Student: A lone tryptophan sits in a loop at the site on our target, a GFA family protein from Rhodoblastus.

The target sequence is: MTTTGGCLCGNIRYTLKAEPALTVVCHCTHCQKTSGSAFSTNLVIQRADIEFTGGEMAAYDDKADSGNTLKRSFCPKCGSSIMSESSGRPGAAVLKAGSLDDPSTVKPTMQIWTRSAQPWAKFAAEMVSMEKGR

The starting nanobody is: EVQLVESGGGLVQPGGSLTLSCAASGSLDNLVYMAWYRQAPGKKRELVAGIFFNGSTRYMDSVKGRFTISRDNAKNSVYLQMNSLRAEDTAVYYCAAFFLDSSPGPQWSTYWGQGTLVTVSS

In silico complex, binder last:
């Protein structure tokens, strides 16, 4: 099966070459602000397994106290959040599940930063939970 | 700084069994998830099974009931027991390890093994 997605306006499109390893809900306050929501829903996948077509994404470099940055990429035309990548680490990107063409099959299995979770955001699904990023 | 070494691949007849092993070494403090992927020629790589730090497991639908992922923390190893093998299970199998450090979150680091070939053929 071919998994595809993109932004609201169609400027950014992608195809996945591999299934995501995990679906992770992040309750941190940075994710709340960048998503405009109580949390972000993230598909953990290798950057090399995401094939983009169309226009270029814009990005915001979200610096950590550690000195590493999380590059948060979005569509410059419509603002849709698409993915994030760590600047100094091998490997994984996180793809925003809401950008999938069919997000209905997404099954979150882990949630992180639950200490910042909004009290009104509840899930029916079972998840491995962490109060902080680990 | 993290190395993953897969072993256990080989040629097996349909209906047979194999056990794949992945030994992890290096700095493993932030390891939260390990998984097996597979890729057949001309096909996209697919997640086969994963295991979380707390022992919880996940499987792709087509392998449920046939494959079992397990972990030996003393040896820093994960295993994939593959039973009732079929021709469609033929692929290179890769071990992957996922590390989480999120401030701001989520930030992932991923390491991959070199792959081990499984051939299911009569």
């Amino acid at each position: 099966m071919t998994t595809t997605g993109g932004c609201l306006c169609g400027n950014i499109r992608y195809t996945l070459k591999a299934e995501p390893a995990l679906t992770v809900v992040c309750h941190c306050t940075h994710c709340q602000k960048t998503s405009g929501s109580a949390f972000s829903t993230n598909l953990v996948i290798q950057r090399a397994d995401i094939e983009f077509t169309g226009g270029e994404m814009a990005a915001y470099d979200d610096k950590a106290d550690s000195g590493n940055t999380l590059k948060r990429s979005f569509c410059p035309k419509c603002g849709s959040s698409i993915m994030s990548e760590s600047s100094g680490r091998p490997g994984a990107a996180v793809l925003k599940a809401g950008s999938l063409d069919d997000p209905s099959t997404v099954k979150p299995t882990m949630q992180i930063w639950t200490r910042s979770a909004q009290p009104w955001a509840k899930f029916a699904a079972e998840m491995v939970s962490m109060e902080k990023g680990r | 700084e993290v190395q993953l070494v897969e072993s256990g691949g080989g040629l097996v007849q349909p209906g047979g069994s194999l056990t794949l092993s992945c030994a992890a070494s290096g700095s493993l403090d932030n390891l939260v998830y390990m998984a097996w992927y597979r890729q057949a020629p001309g096909k996209k790589r697919e997640l086969v099974a994963g295991i979380f730090f707390n022992g919880s497991t996940r499987y792709m639908d087509s392998v449920k009931g046939r494959f079992t992922i397990s972990r030996d923390n003393a040896k820093n190893s994960v295993y994939l027991q593959m039973n009732s093998l079929r021709a469609e299970d033929t692929a290179v199998y890769y071990c992957a390890a996922f590390f989480l450090d999120s401030s701001p979150g989520p930030q992932w680091s991923t390491y991959w093994g070199q792959g081990t070939l499984v051939t299911v053929s009569s």

Numbering runs sequentially along each chain, without an antibody scheme. How do the two meet?

Tutor: All structures and binding effects here are predictions, and none is measured. The binder's CDR3 loop lies across a hydrophobic patch that includes target Val24, Val44 and Val94. CDR2 covers target Val128, while the framework makes backbone hydrogen bonds with target Lys17 and Glu19.

Student: In CDR1, binder Val32 rests against target Met110. What does Val32→Trp do?

Tutor: Computed binding goes down. The tryptophan finds no partner beyond Met110, and binder Arg45 loses its salt bridge to target Asp49, so the bulk may shift the nanobody.

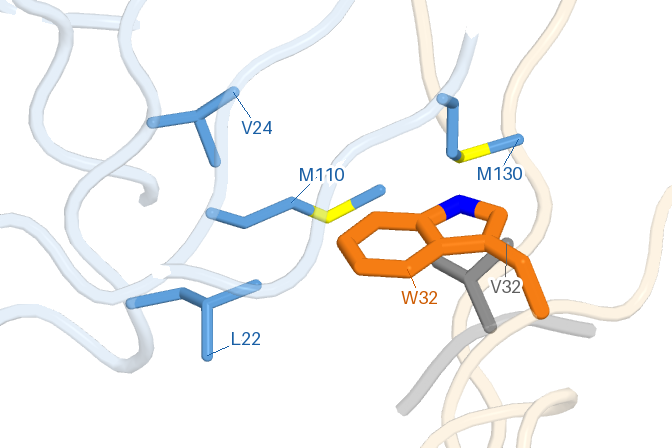
Val32→Trp near target Met110 and Met130, with the old side chain gray, the new one orange and target residues blue. Throughout, dashed lines are the polar contacts of just the one model drawn; the description keeps to bonds found in a majority of the models.

Student: Binder Tyr33 touches target Leu22 and hydrogen-bonds to Ala21's backbone. In CDR3, Phe98 meets target Ala21 and Val44, and Pro104 meets target His30. What about Tyr33→Phe/Phe98→Tyr/Pro104→Ala?

Tutor: Computed binding is about the same, so the start remains the running best. Phe33 keeps only Leu22, Tyr98 keeps both partners, and Ala104 moves to target Ala64. Individual gains and losses could be cancelling.

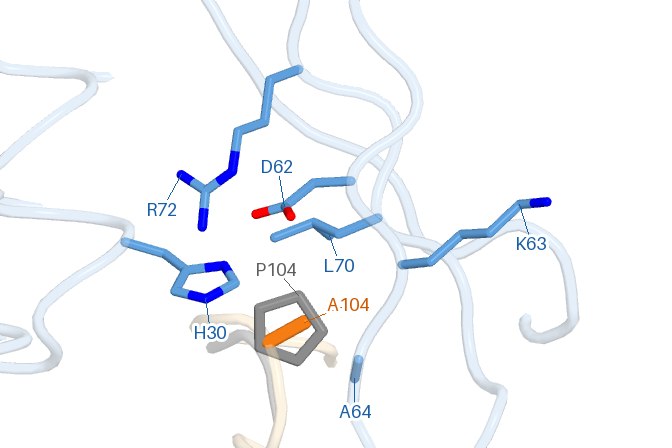
Pro104→Ala near target His30 and Ala64.

Student: Ser56 in CDR2 only grazes target Val128. How does Ser56→Tyr fare?

Tutor: It leaves computed binding essentially unchanged. The ring settles against Val128, but binder Asn30 lets go of target Arg134, perhaps offsetting the gain.

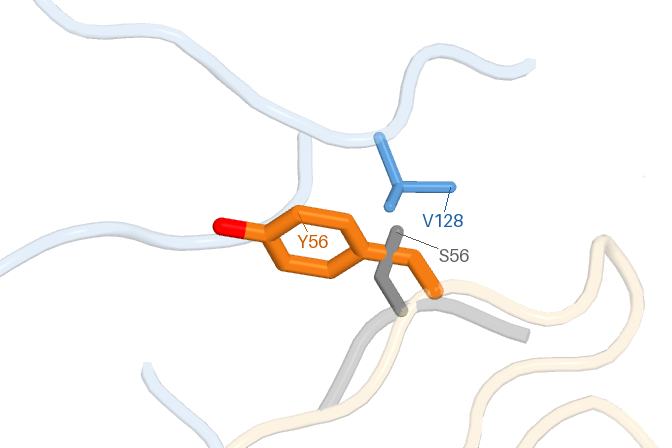
Ser56→Tyr beside target Val128.

Student: Phe52, also in CDR2, covers target Leu22, Thr109, Met110 and Val128. What happens with Phe52→Met?

Tutor: Computed binding goes up, and this variant becomes the running best. Methionine keeps all those partners except Leu22, and binder Arg58 gains a salt bridge to target Glu19. A flexible hydrophobic chain may fit here more easily than a rigid ring.

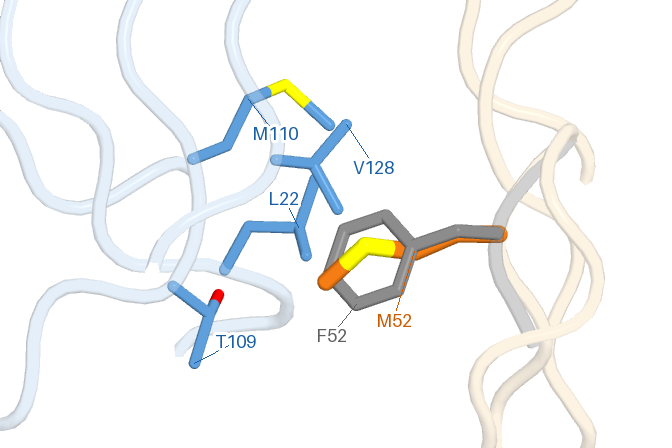
Phe52→Met among target Leu22, Thr109, Met110 and Val128.

Student: Met52→Tyr/Arg58→Lys/Ser102→Ala changes that methionine and arginine, plus a CDR3 serine that touches target Lys132 and Gly133 and bonds through its backbone to target Trp113. What follows?

Tutor: The combination is computed to be unfavorable. Tyr52 hydrogen-bonds to target Thr109 and Ala102 keeps the backbone bond, but Lys58 lacks the salt bridge, and binder Tyr33 loses target Ala21. Either the returning ring or the shorter cation could be responsible.

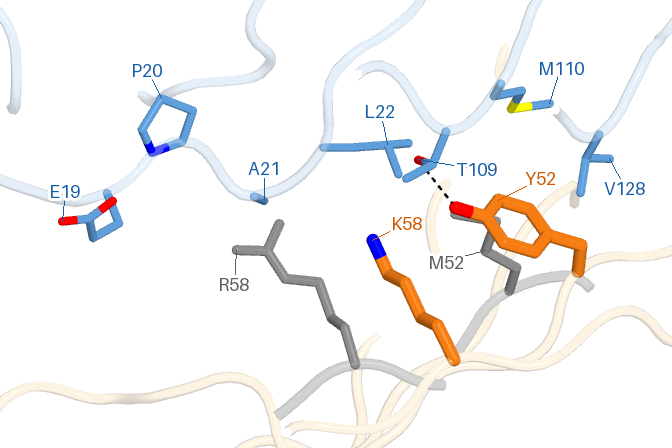
Met52→Tyr/Arg58→Lys near target Glu19, Ala21 and Thr109.

Student: Gln107 in CDR3 lies against target Leu70 and hydrogen-bonds to target Ser86. What does Gln107→Ser do?

Tutor: Computed binding holds steady. Serine scarcely reaches either partner, which suggests that the glutamine's contacts contribute little overall.

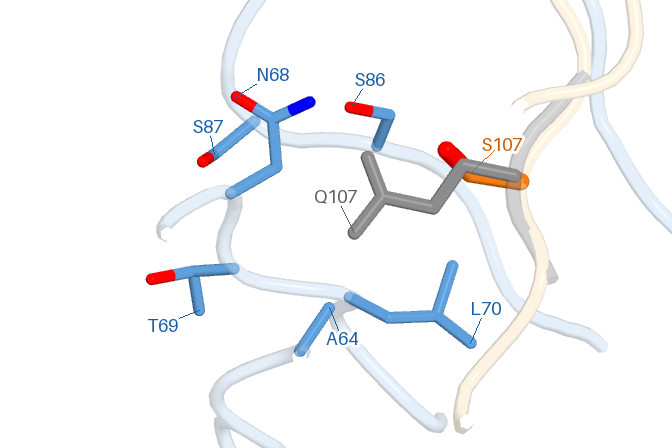
Gln107→Ser near target Leu70 and Ser86.

Student: And Gln107→Arg, replacing the same glutamine?

Tutor: That is computed to be favorable, and it joins Met52 in the running best. Arginine keeps target Leu70, forms a salt bridge with Asp62, and hydrogen-bonds to Asn68 and to the backbones of both. Its length and charge probably give access to partners that glutamine and serine miss.

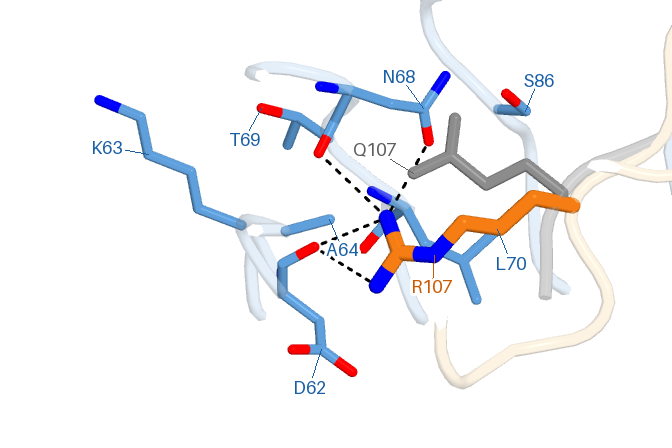
Gln107→Arg with target Asp62, Asn68 and Leu70.

Student: Binder Phe98 sits over target Ala21 and Val44. How about Phe98→His?

Tutor: Computed binding drops. Histidine makes only faint contact with that pair. Tyrosine keeps both in the earlier combination, so this nonpolar spot seems to prefer a larger, more hydrophobic ring than histidine's.

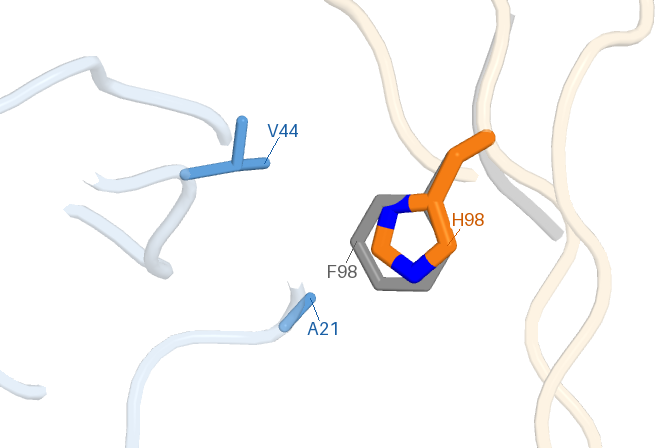
Phe98→His beside target Ala21 and Val44.

Student: Asn30 in CDR1 now just brushes target Arg134. What comes of Asn30→Tyr?

Tutor: The mutation is computed to be unfavorable. Tyrosine does lean on Arg134, but binder Tyr111 and Trp112 lose hydrogen bonds to target Arg89 and Gln46, respectively. The local gain may cost a better fit elsewhere.

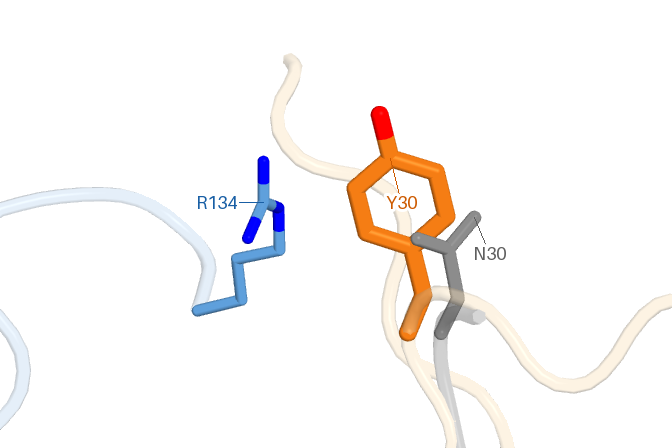
Asn30→Tyr beside target Arg134.

Student: Binder Tyr33 still contacts target Ala21 and Leu22 and bonds to the alanine's backbone. What about Tyr33→Asp?

Tutor: Computed binding goes down sharply. Aspartate retains only Leu22. So does phenylalanine in the earlier, neutral combination, which points to the missing ring or the added charge more than to the lost hydrogen bond.

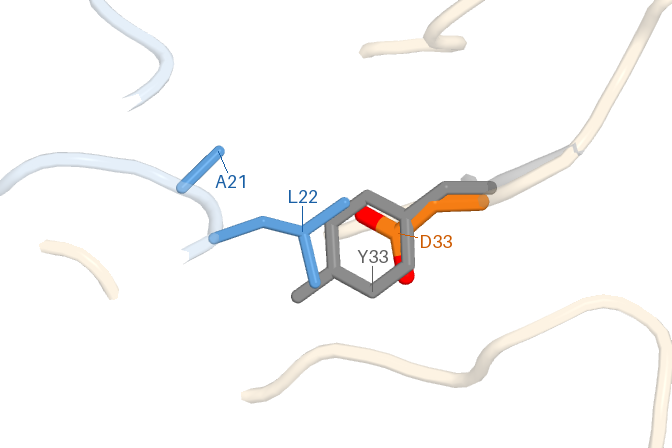
Tyr33→Asp near target Ala21 and Leu22.

Student: Leu100 in CDR3 touches target Ile112 and Gly133. How does Leu100→Asp fare?

Tutor: It is computed to be strongly unfavorable. Aspartate keeps Gly133 but loses Ile112, and binder Tyr33 comes away from target Ala21. A carboxylate is costly to strip of water and probably suits this hydrophobic surface poorly.

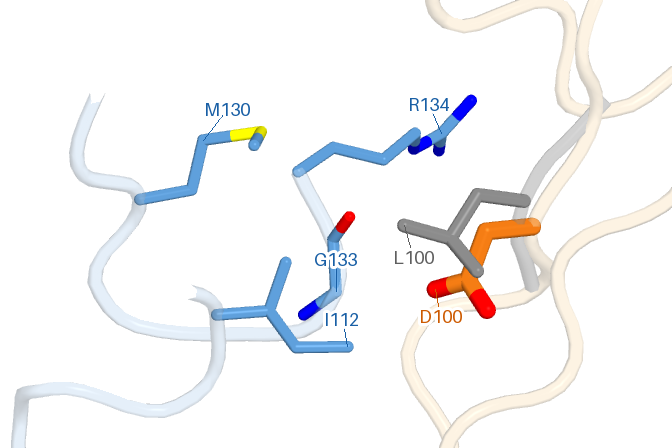
Leu100→Asp near target Ile112 and Gly133.

Student: And Leu100→Pro, at that same leucine?

Tutor: Computed binding falls, though less steeply. Proline loses target Ile112 and hardly reaches Gly133, while binder Arg107 loses its salt bridge. Both replacements suggest that nonpolar reach toward Ile112 matters, and proline may also bend the loop.

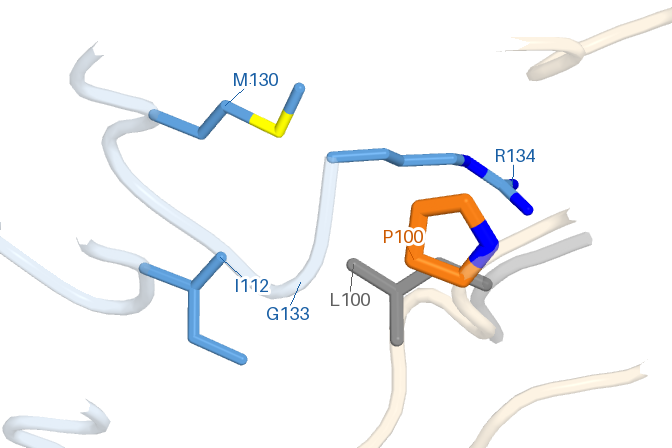
Leu100→Pro near target Ile112, Gly133 and Arg134.

Student: Asn54 in CDR2 is at the fringe of target Val128. What does Asn54→Ile do?

Tutor: It lowers computed binding. Isoleucine gains contact with Val128 while binder Phe53 loses it, so the new side chain may simply displace a useful neighbor.

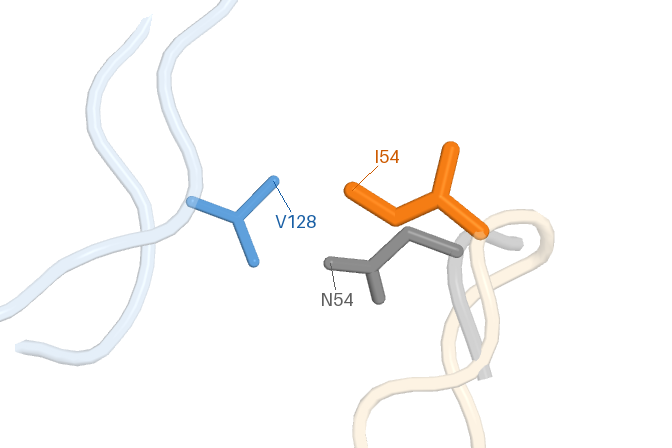
Asn54→Ile beside target Val128.

Student: In CDR3, Ser103 skims target Ala64, Ser66 and Trp113. Binder Trp108 covers target Leu22, Val44 and Val94, and binder Thr110 hydrogen-bonds to target Gln46. What about Ser103→Asp/Trp108→Phe/Thr110→Ser?

Tutor: Computed binding goes up, and all three enter the running best. Asp103 touches target Ala64 and hydrogen-bonds to Ser66, Asn68 and, through its backbone, Trp113. Phe108 sits on target Val24 and Val44, and Ser110 keeps the Gln46 bond. The new polar network may help, even though binder Arg107 loses its salt bridge, but no single mutation can take the credit.

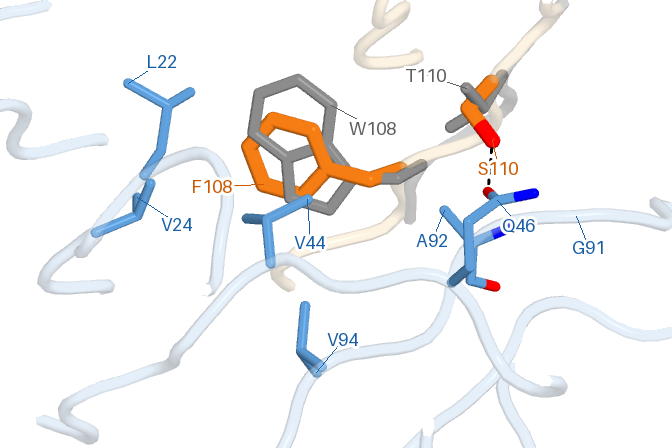
Trp108→Phe/Thr110→Ser with target Val24, Val44 and Gln46.

Student: Ser56→Thr/Ser102→Pro/Asp103→Ser removes that aspartate and changes two binder serines, one loosely near target Val128, the other near target Trp113. What happens?

Tutor: Computed binding barely moves, and the running best stays. Thr56 remains peripheral, Pro102 makes a backbone bond to Trp113, and Ser103 still bonds to target Ser66 and Trp113. Binder Arg107 regains its salt bridge. Aspartate appears dispensable, at least in this company.

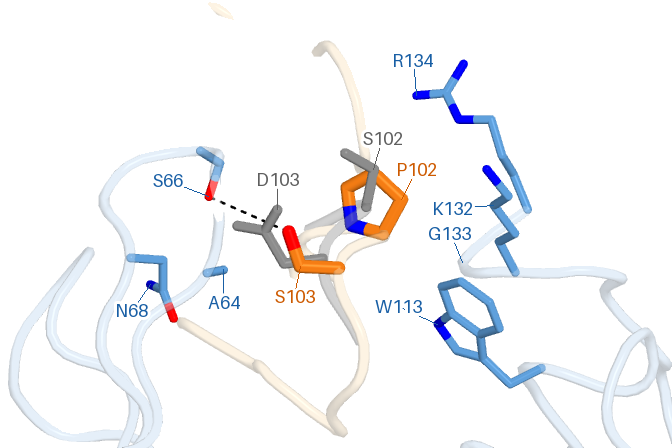
Asp103→Ser/Ser102→Pro near target Ser66, Asn68 and Trp113.

Student: What about Asp103→Glu alone, given the aspartate's bonds to target Ser66 and Asn68?

Tutor: There is no clear change in computed binding. Glutamate keeps target Ala64 and Trp113, but loses those two bonds and approaches the negative target Asp65. This suggests that the side-chain bonds here count for little.

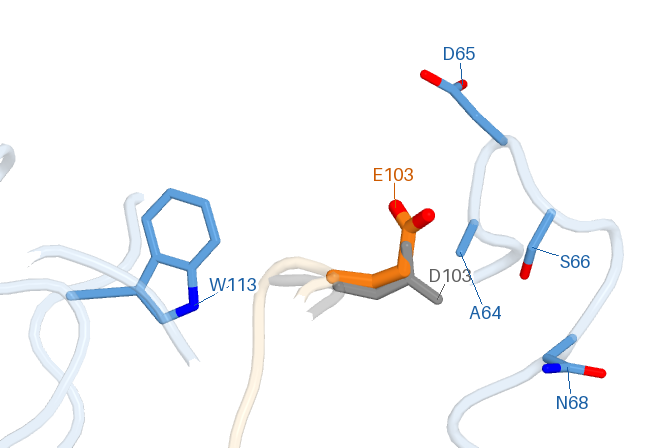
Asp103→Glu near target Asp65, Ser66 and Asn68.

Student: Binder Phe53 touches target Val128, Met130 and Arg134, binder Phe108 covers target Val24 and Val44, and binder Ser109 meets target Arg89. How does Phe53→Leu/Phe108→Asp/Ser109→Arg fare?

Tutor: Computed binding plunges. The variant cannot be placed reliably on the target, so its contacts are unknown. A charge facing valines and an arginine facing another arginine are plausible causes, but neither is isolated from the loss of the Phe53 ring.

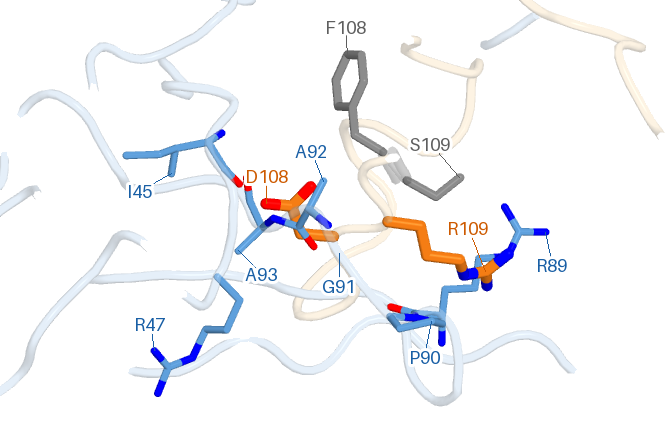
Phe108→Asp/Ser109→Arg, laid onto the earlier design's pose, near target Arg47, Arg89 and Ala92.

Student: Pro106 in CDR3 nestles among target Cys26, Cys31, Asn42 and Val94. What does Pro106→His do?

Tutor: It is computed to be unfavorable. Histidine gains hydrogen bonds to target Ser84 and Lys96 but leaves both cysteines, and binder Pro104 loses target Cys28. Proline's compact shape and rigidity may be worth more than the added bonds.

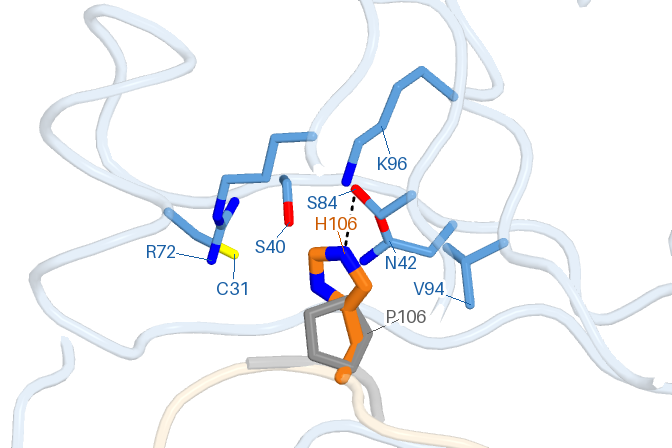
Pro106→His among target Cys31, Asn42, Ser84 and Lys96.

Student: Which design is best overall?

Tutor: The one carrying Phe52→Met/Ser103→Asp/Gln107→Arg/Trp108→Phe/Thr110→Ser. Its computed binding is far above that of the start, and its interface is predicted with confidence.

Its sequence is: EVQLVESGGGLVQPGGSLTLSCAASGSLDNLVYMAWYRQAPGKKRELVAGIMFNGSTRYMDSVKGRFTISRDNAKNSVYLQMNSLRAEDTAVYYCAAFFLDSDPGPRFSSYWGQGTLVTVSS

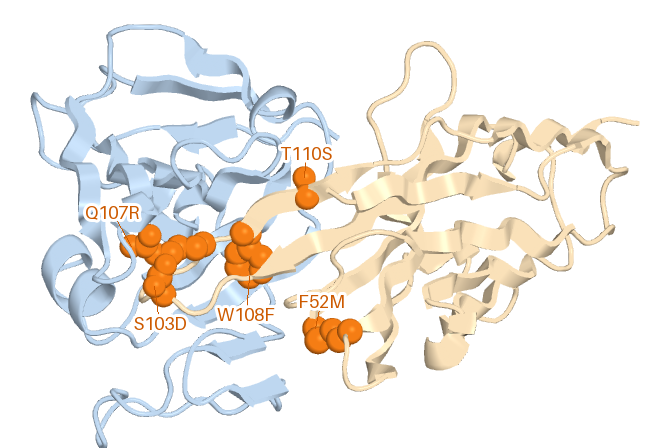
The final complex, with the target pale blue, the binder pale orange and side chains that differ from the start as orange spheres.

Student: What does this target want from a binder?

Tutor: The predictions favor hydrophobic cover at the core: aromatic rings at binder positions 33 and 98 around target Ala21, leucine at 100 against target Ile112, and proline at 106 beside the target's cysteines. Methionine is preferred at binder position 52, and a ring probably belongs at 108, over target Val44.

Around that core, they favor arginine at binder position 107, reaching toward target Asp62 and Asn68. The best design also keeps a hydroxyl at 110 for target Gln46 and the framework's backbone pairing with target Lys17 and Glu19. Binder positions 56 and 103 look tolerant.

They argue most strongly against aspartate at binder positions 33 and 100, and also against tyrosine at 30, tryptophan at 32 and isoleucine at 54, where added hydrophobic bulk comes with lost contacts elsewhere.